Biochemist: The target is the bacterial PqqA binding protein: MAERLTMEDVPALARHFRLQWEEAQQAWVLLYPEGMVRLSPSAAEIMRRVNGATSVGGIMEELERAFPGADLRPDVMAFLEVAYERGWIRKKGG

The starting antibody Fv is: VH: EVQLVQSGAEVKKPGASVKVSCKASGYLFLVLMTHWVRQAPGQGLEWIGGIVPFDGFKKYRRKFQGRVTMTADTSTSTVYMELSSLRSEDTAVYYCTRPDSPDDRALLHYWGQGTLVTVSS VL: DVQVTQSPSSLSASVGDRVTITCRSSQSTSDGYGKNDLSWYLHKPGKAPQLLIYGASNRASGVPDRFSGSGSGTDFTLTISSLQPEDFATYYCLQDFYYPLTFGQGTKVEIK

The predicted pose of the binder on its target:
């Protein structure tokens, strides 16, 4: 049974992943040894807050302040779940 | 799962505007770009632009800048494309399309059913 | 803008034939990490385009294994190993590495 993220989990980039601006892509990317993932500007906003110190709930609160007006929580959670399933992020202490 | 349902066919006169809607179901509506592609009769596929509903980030092909506006209504999970100053060469089937996931290498993965816009005098 | 050129513009073939379509991009679609943002679509009149191949060589979900893609950098090929009646359609390649996204001109595959 695959574990799901909770609002209390503290995500961090997986060990060999880095977030970086790529001129050729004109986008933020996640780099890893076998390739890269191109991020939309909004996906980059989520990933830039994945730092091993801020909980999922904290990330959502930061994004709600930065981007008021829309109900962001379902999409932010869905994005973080994809990132967790793909091994881009890990739970701190887990 | 992901479904894109577009508004119905439109008939317009030259100089008018048209606004086509694309209602999304499924997941990740806000964080992924919704793209618009058209095909005029006897022509190939042509990318028009796209919008990310989360933050309103937009990209338009240069030939459409000044005539196209893309917007999103997050409460209804709907993206709109408005094309103004219509000409007969804007007669085409217009599609909305989006990727499956943030890591999908195909930006144009799921497609709406298409909306025929006819511009005639 | 990146120019994308397909060849041939049209072809006639019979059920069971092997069909090859080529696509050339004026700039490399390589991300520098072994992946290429080049995809292939099937399009029939009255229907939405259907994704066949993404990342130059990966079949989309539900696409029969008679469809395959190959190539890297600027030169790409779609192969249909044994043409079926439902495969008579127009095929497009797309580079989705650079904005604006650009399609090839299309290749119409007709029944002989």
């Amino acid at each position: 049974m695959a574990e799901r993220l909770t609002m209390e989990d503290v995500p961090a980039l997986a060990r060999h992943f880095r977030l970086q601006w790529e001129e050729a892509q004109q986008a933020w990317v996640l780099l890893y040894p076998e390739g890269m993932v191109r991020l939309s500007p909004s996906a980059a906003e989520i990933m830039r807050r994945v730092n091993g110190a801020t909980s999922v709930g904290g990330i959502m609160e930061e994004l709600e302040r930065a981007f008021p007006g829309a109900d962001l929580r379902p999409d932010v959670m869905a994005f973080l779940e994809v990132a967790y399933e793909r091994g881009w992020i890990r739970k701190k202490g887990g | 799962e992901v479904q894109l349902v577009q508004s119905g066919a439109e008939v317009k006169k030259p100089g008018a505007s048209v606004k086509v809607s694309c209602k999304a179901s499924g997941y990740l509506f806000l964080v992924l770009m919704t793209h618009w592609v058209r095909q005029a009769p006897g022509q190939g596929l042509e990318w028009i632009g796209g919008i990310v509903p989360f933050d309103g980030f937009k990209k338009y092909r240069r030939k459409f800048q000044g005539r196209v506006t893309m917007t999103a209504d997050t409460s209804t999970s709907t993206v709109y494309m408005e094309l103004s100053s219509l000409r007969s060469e804007d007669t085409a089937v217009y599609y909305c399309t989006r990727p499956d996931s943030p890591d999908d290498r195909a930006l144009l993965h799921y497609w709406g059913q298409g909306t025929l816009v006819t511009v005639s005098s | 803008d990146v120019q994308v050129t397909q060849s041939p513009s049209s072809l006639s073939a019979s059920v069971g034939d092997r069909v090859t379509i080529t696509c050339r991009s004026s700039q490399s679609t390589s991300d520098g990490y072994g992946k290429n943002d080049l995809s292939w679509y099937l399009h029939k009149p009255g229907k939405a385009p259907q994704l066949l191949i993404y990342g130059a060589s990966n079949r989309a979900s539900g696409v029969p294994d008679r469809f395959s893609g190959s190539g890297s950098g600027t030169d790409f090929t779609l192969t249909i190993s044994s043409l079926q009646p439902e495969d008579f359609a127009t095929y497009y390649c797309l580079q989705d590495f650079y904005y604006p996204l650009t399609f090839g001109q299309g290749t119409k595959v007709e029944i002989k």

The structures and effects discussed here are a model's predictions, plausible but untested by experiment.

Numbering each chain sequentially, what does histidine in place of light Tyr33 do?

Structural biologist: It is predicted to be neutral, so tyrosine stays. In CDR-L1, tyrosine rests against target Leu31, Gly35 and Met36. The smaller ring loses Leu31, while light Asp96 gains a salt bridge to target Arg38, which may compensate.

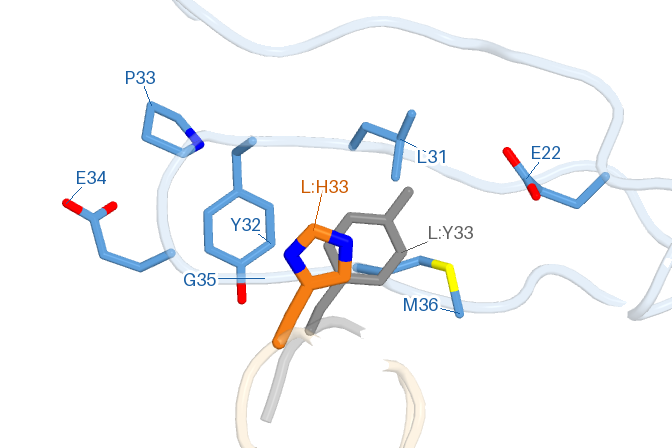
Histidine (orange) in place of light Tyr33 (gray), with target residues including Leu31, Gly35 and Met36 in blue. Dashes in these pictures mark polar contacts in a single prediction; the text counts only contacts that most of the models share.

Biochemist: What about asparagine in place of light Asp31, with phenylalanine in place of light Tyr33?

Structural biologist: That candidate underperforms in silico. Both original residues touch target Met36, but the new complex cannot be modelled reliably, so neither substitution can be singled out.

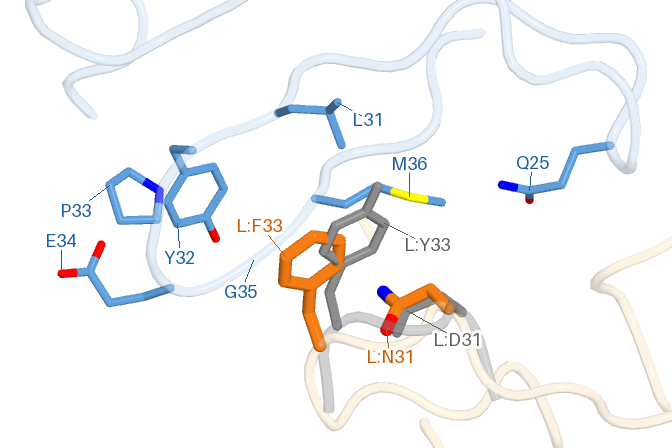
Asparagine and phenylalanine in place of light Asp31 and Tyr33, near target Leu31 and Met36.

Biochemist: And valine in place of heavy Asp103, with tyrosine in place of light Phe97?

Structural biologist: The pair is computed to be unfavorable. Asp103, in CDR-H3, forms a salt bridge with target Arg86 and lies against Trp88. Phe97, in CDR-L3, contacts target Gln25 and Arg38. The new arrangement is uncertain, but valine cannot supply that negative charge.

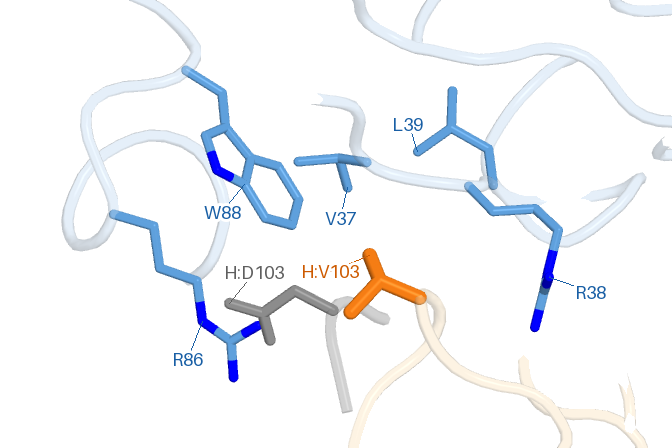
Valine in place of heavy Asp103, near target Arg86 and Trp88.

Biochemist: How about isoleucine in place of heavy Leu28 and phenylalanine in place of heavy Val31?

Structural biologist: They come out far behind in the prediction. In CDR-H1, Leu28 covers target Ala78 and Phe79, and the Val31 backbone hydrogen-bonds to target Ser40 and Ser42. Altered branching or added bulk might unseat the loop, though no dependable structure shows this.

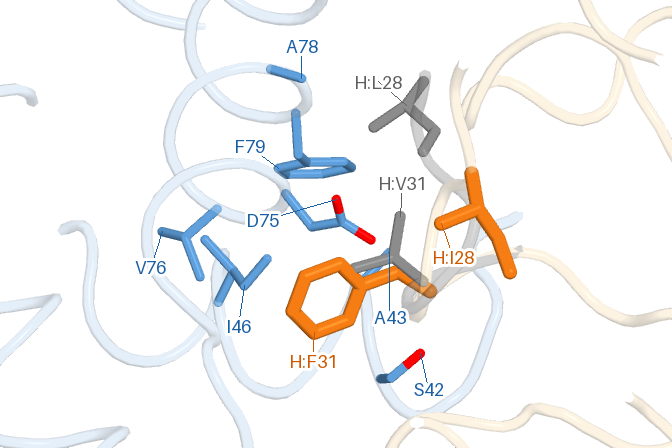
Isoleucine and phenylalanine in place of heavy Leu28 and Val31, near target Ser42, Ala78 and Phe79.

Biochemist: Lysine in place of heavy Leu30, with asparagine in place of light Tyr33?

Structural biologist: That is predicted to be strongly deleterious. Leu30 sits against target Leu72 and Asp75, with a backbone hydrogen bond to the latter. Both substitutions put more polar groups at packing sites, a possible cause, although the binding geometry is unresolved.

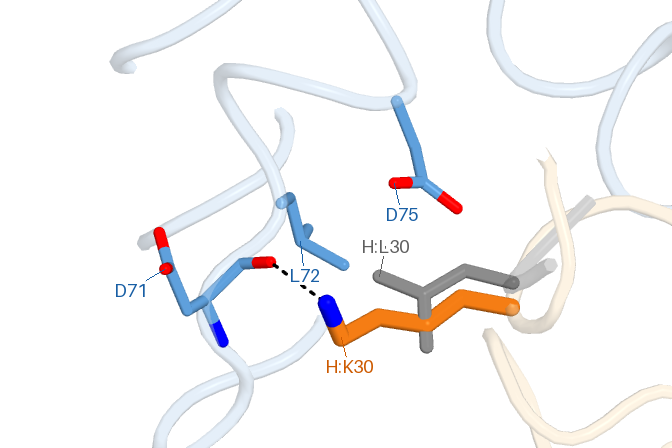
Lysine in place of heavy Leu30, near target Leu72 and Asp75.

Biochemist: What does threonine in place of light Tyr33 do alone?

Structural biologist: It underperforms badly in silico, with no trustworthy placement on the target. Since histidine is tolerated, the target surface around Gly35 and Met36 probably prefers a flat ring to a short, branched side chain.

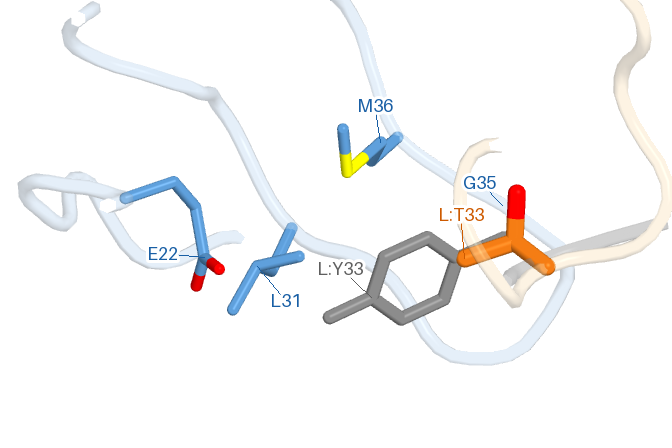
Threonine in place of light Tyr33, near target Leu31, Gly35 and Met36.

Biochemist: And leucine in place of heavy Phe54?

Structural biologist: This comes out far ahead in the prediction and becomes the best design so far. Either CDR-H2 side chain contacts target Ser42, Phe67 and Leu72. Hydrogen bonds appear from the heavy Leu28 backbone to target Asp75 and from heavy Asp55 to target Ser42, while heavy Val31 loses its bond to Ser42. The smaller hydrophobe may let the loops settle more comfortably.

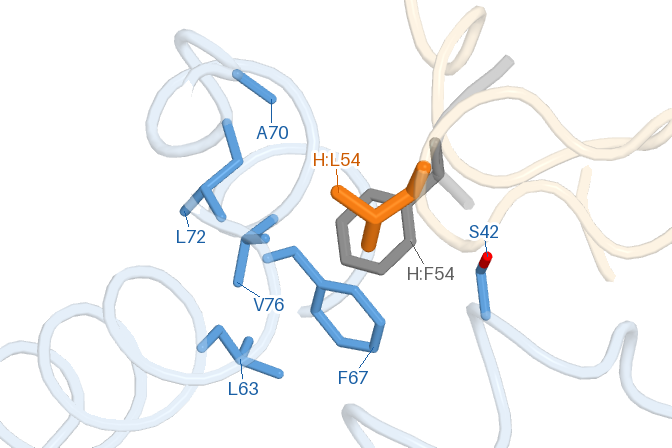
Leucine in place of heavy Phe54, near target Ser42, Phe67 and Leu72.

Biochemist: On that background, what about methionine in place of heavy Asp103 and glutamate in place of light Phe97?

Structural biologist: They are computed to be highly unfavorable. The new contacts are unclear, but the candidate gives up both the charge that pairs with target Arg86 and the ring beside target Ala24 and Gln25.

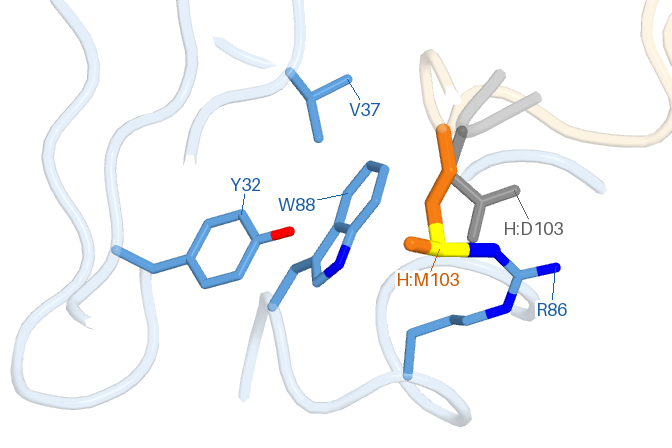
Methionine in place of heavy Asp103, near target Arg86 and Trp88.

Biochemist: Tryptophan in place of heavy Leu30, with isoleucine in place of heavy Leu54?

Structural biologist: The prediction puts this far behind, without settling on a structure. Both leucines meet target Leu72, where a bulky ring or branching nearer the backbone may fit poorly.

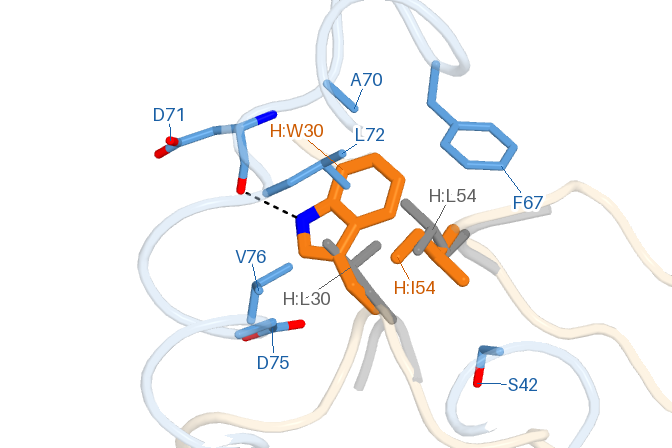
Tryptophan and isoleucine in place of heavy Leu30 and Leu54, near target Phe67, Leu72 and Asp75.

Biochemist: How do tryptophan in place of heavy Leu28 and tyrosine in place of heavy Asp103 fare?

Structural biologist: They underperform severely in silico. Tyrosine cannot keep the salt bridge to target Arg86, and tryptophan might crowd target Ala78 and Phe79. Without a reliable complex, those explanations remain inferences.

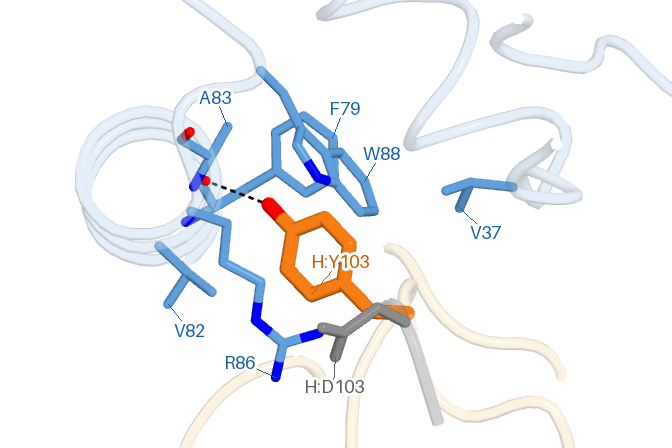
Tyrosine in place of heavy Asp103, near target Val82, Arg86 and Trp88.

Biochemist: And methionine in place of light Asp31?

Structural biologist: It is predicted to be deleterious. Aspartate lies against target Met36, whereas methionine only grazes target Ala24. A new hydrogen bond from light Tyr33 to target Glu22 apparently does not make up the loss.

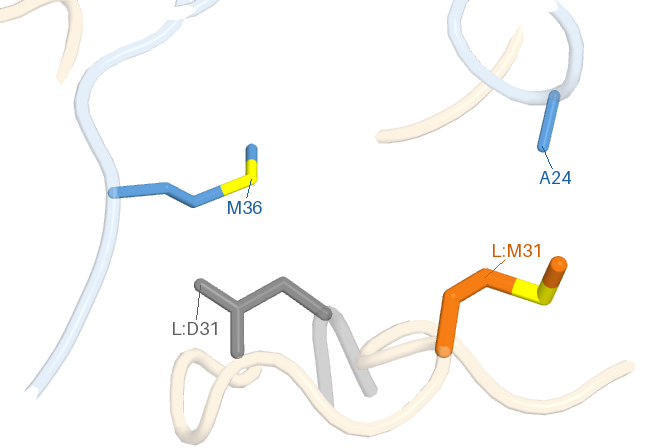
Methionine in place of light Asp31, near target Ala24 and Met36.

Biochemist: What about valine in place of heavy Leu30?

Structural biologist: Valine is computed to be very unfavorable. It keeps the contact and backbone hydrogen bond with target Asp75 but no longer reaches Leu72. That suggests leucine's length matters as well as its hydrophobicity.

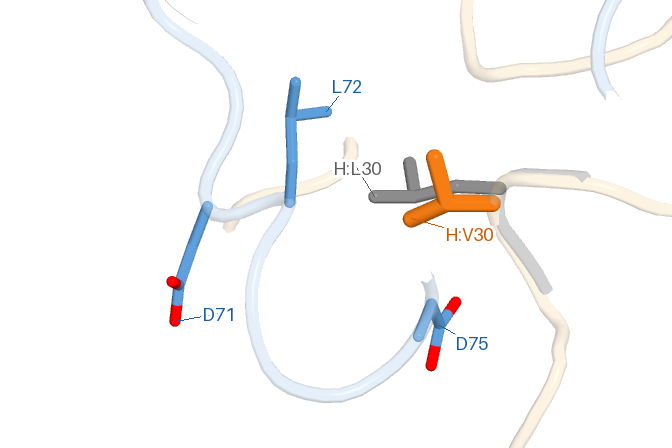
Valine in place of heavy Leu30, near target Leu72 and Asp75.

Biochemist: Aspartate in place of heavy Leu30, together with leucine in place of heavy Phe57?

Structural biologist: This candidate falls far behind in the prediction, and its placement is uncertain. Aspartate could repel target Asp75 and would poorly match Leu72, while the other substitution removes the CDR-H2 ring resting on target Pro41.

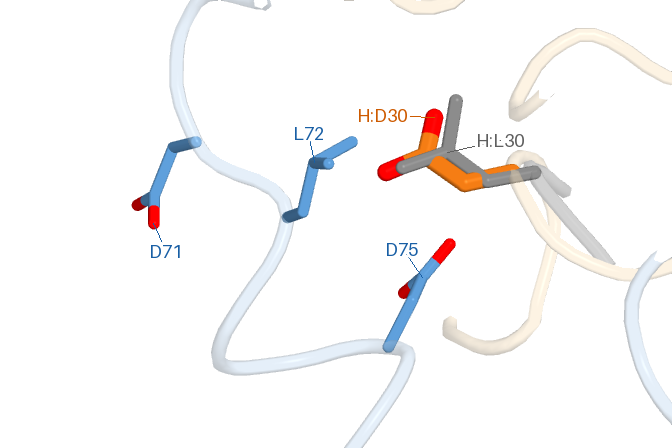
Aspartate in place of heavy Leu30, near target Asp71, Leu72 and Asp75.

Biochemist: What happens with arginine in place of light Gly32 and tyrosine in place of light Asp37?

Structural biologist: The pair outperforms the best design so far in silico, and both are carried forward. Glycine has no stable contact, whereas arginine forms a salt bridge with target Glu22. Tyrosine lies against target Gln25 and Arg38, which aspartate only brushes. Light Tyr33 also gains contact with target Glu34, and light Asp96 a salt bridge to target Arg38. Either substitution, or both, could be responsible.

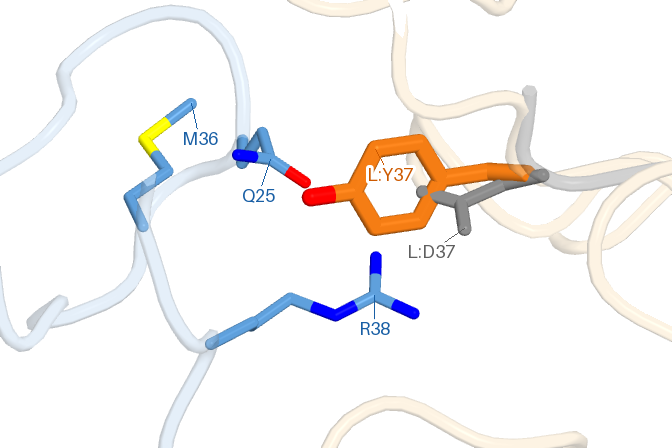
Tyrosine in place of light Asp37, near target Gln25 and Arg38.

Biochemist: And serine in place of heavy Val52, with phenylalanine in place of light Tyr33?

Structural biologist: Together they are predicted to be beneficial, and both are kept. Valine, in CDR-H2, simply touches target Pro41 and Ser42. Serine retains Pro41 and hydrogen-bonds to the backbone and side chain of Ser42. The heavy Leu30 and Leu54 backbones also gain bonds to Ser42, and heavy Met33 meets Pro41. Phenylalanine preserves tyrosine's contacts. The polar network is a plausible explanation, but serine is not assessed alone.

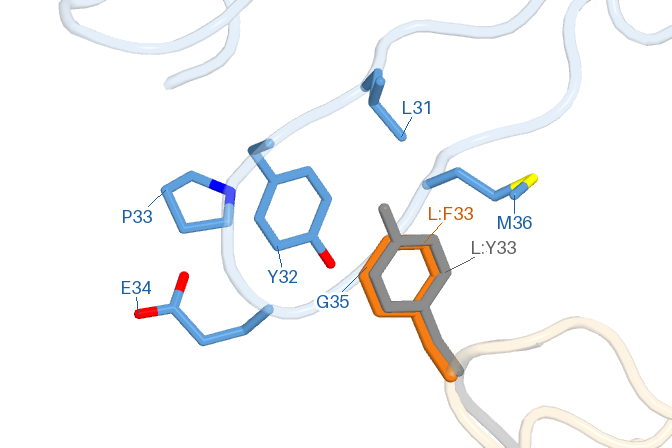
Phenylalanine in place of light Tyr33, near target Leu31, Glu34, Gly35 and Met36.

Biochemist: Methionine in place of heavy Gly26, with phenylalanine in place of light Tyr99?

Structural biologist: They come out about level in the prediction, so neither is adopted. Before and after, these positions only skim the target, at Asp75 and around Gln25 respectively. Heavy Met33 loses target Pro41 and heavy Pro102 loses target Trp88, at no evident cost.

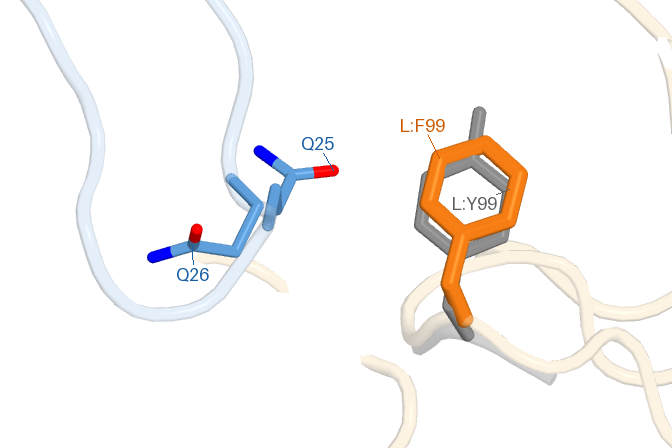
Phenylalanine in place of light Tyr99, near target Gln25 and Gln26.

Biochemist: How about isoleucine in place of heavy Val31 and arginine in place of light Lys35?

Structural biologist: That is predicted to be neutral, and the best design so far stands. Isoleucine adds target Ile46 to valine's packing against Ala43, Asp75 and Phe79, while arginine, like lysine, hardly reaches the target. Heavy Arg105 also loses a like-charge approach to target Arg86. The contacts don't explain why no gain follows.

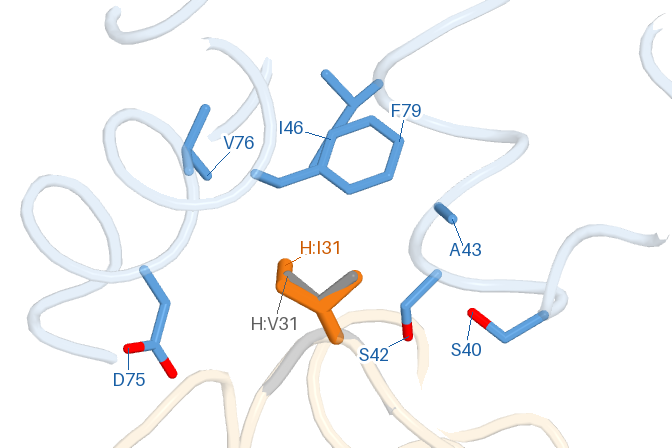
Isoleucine in place of heavy Val31, near target Ala43, Ile46, Asp75 and Phe79.

Biochemist: Which design ranks highest overall?

Structural biologist: The one with heavy Ser52 and Leu54 and light Arg32, Phe33 and Tyr37, which comes out far ahead of the start in the prediction: VH: EVQLVQSGAEVKKPGASVKVSCKASGYLFLVLMTHWVRQAPGQGLEWIGGISPLDGFKKYRRKFQGRVTMTADTSTSTVYMELSSLRSEDTAVYYCTRPDSPDDRALLHYWGQGTLVTVSS VL: DVQVTQSPSSLSASVGDRVTITCRSSQSTSDRFGKNYLSWYLHKPGKAPQLLIYGASNRASGVPDRFSGSGSGTDFTLTISSLQPEDFATYYCLQDFYYPLTFGQGTKVEIK

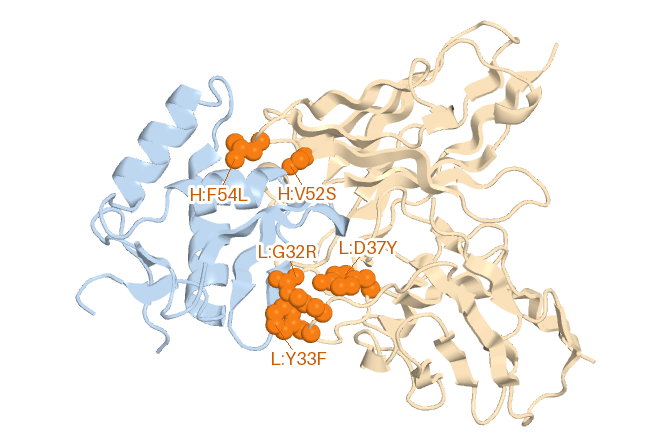
The final complex, with the target pale blue, the binder pale orange and side chains that differ from the start as orange spheres.

Biochemist: So what does this target want from a binder?

Structural biologist: On the heavy chain, the predictions favor well-fitted aliphatic side chains: leucines at 30 and 54 against target Leu72, and probably Leu28 and a valine or isoleucine at 31 against target Phe79. Paired substitutions also suggest a small hydrogen-bonding residue at heavy 52 for target Ser42, and aspartate at heavy 103 for target Arg86.

On the light chain, they favor Asp31 and a ring at 33 beside target Met36, plus the combination of Arg32 facing target Glu22 and Tyr37 against target Arg38.

They argue against shortening heavy Leu30, or using threonine at light 33 or methionine at light 31. Less certainly, since the evidence comes from pairs, they also disfavor charge at heavy 30, large aromatics at heavy 28, 30 or 31, and loss of the negative charge at heavy 103.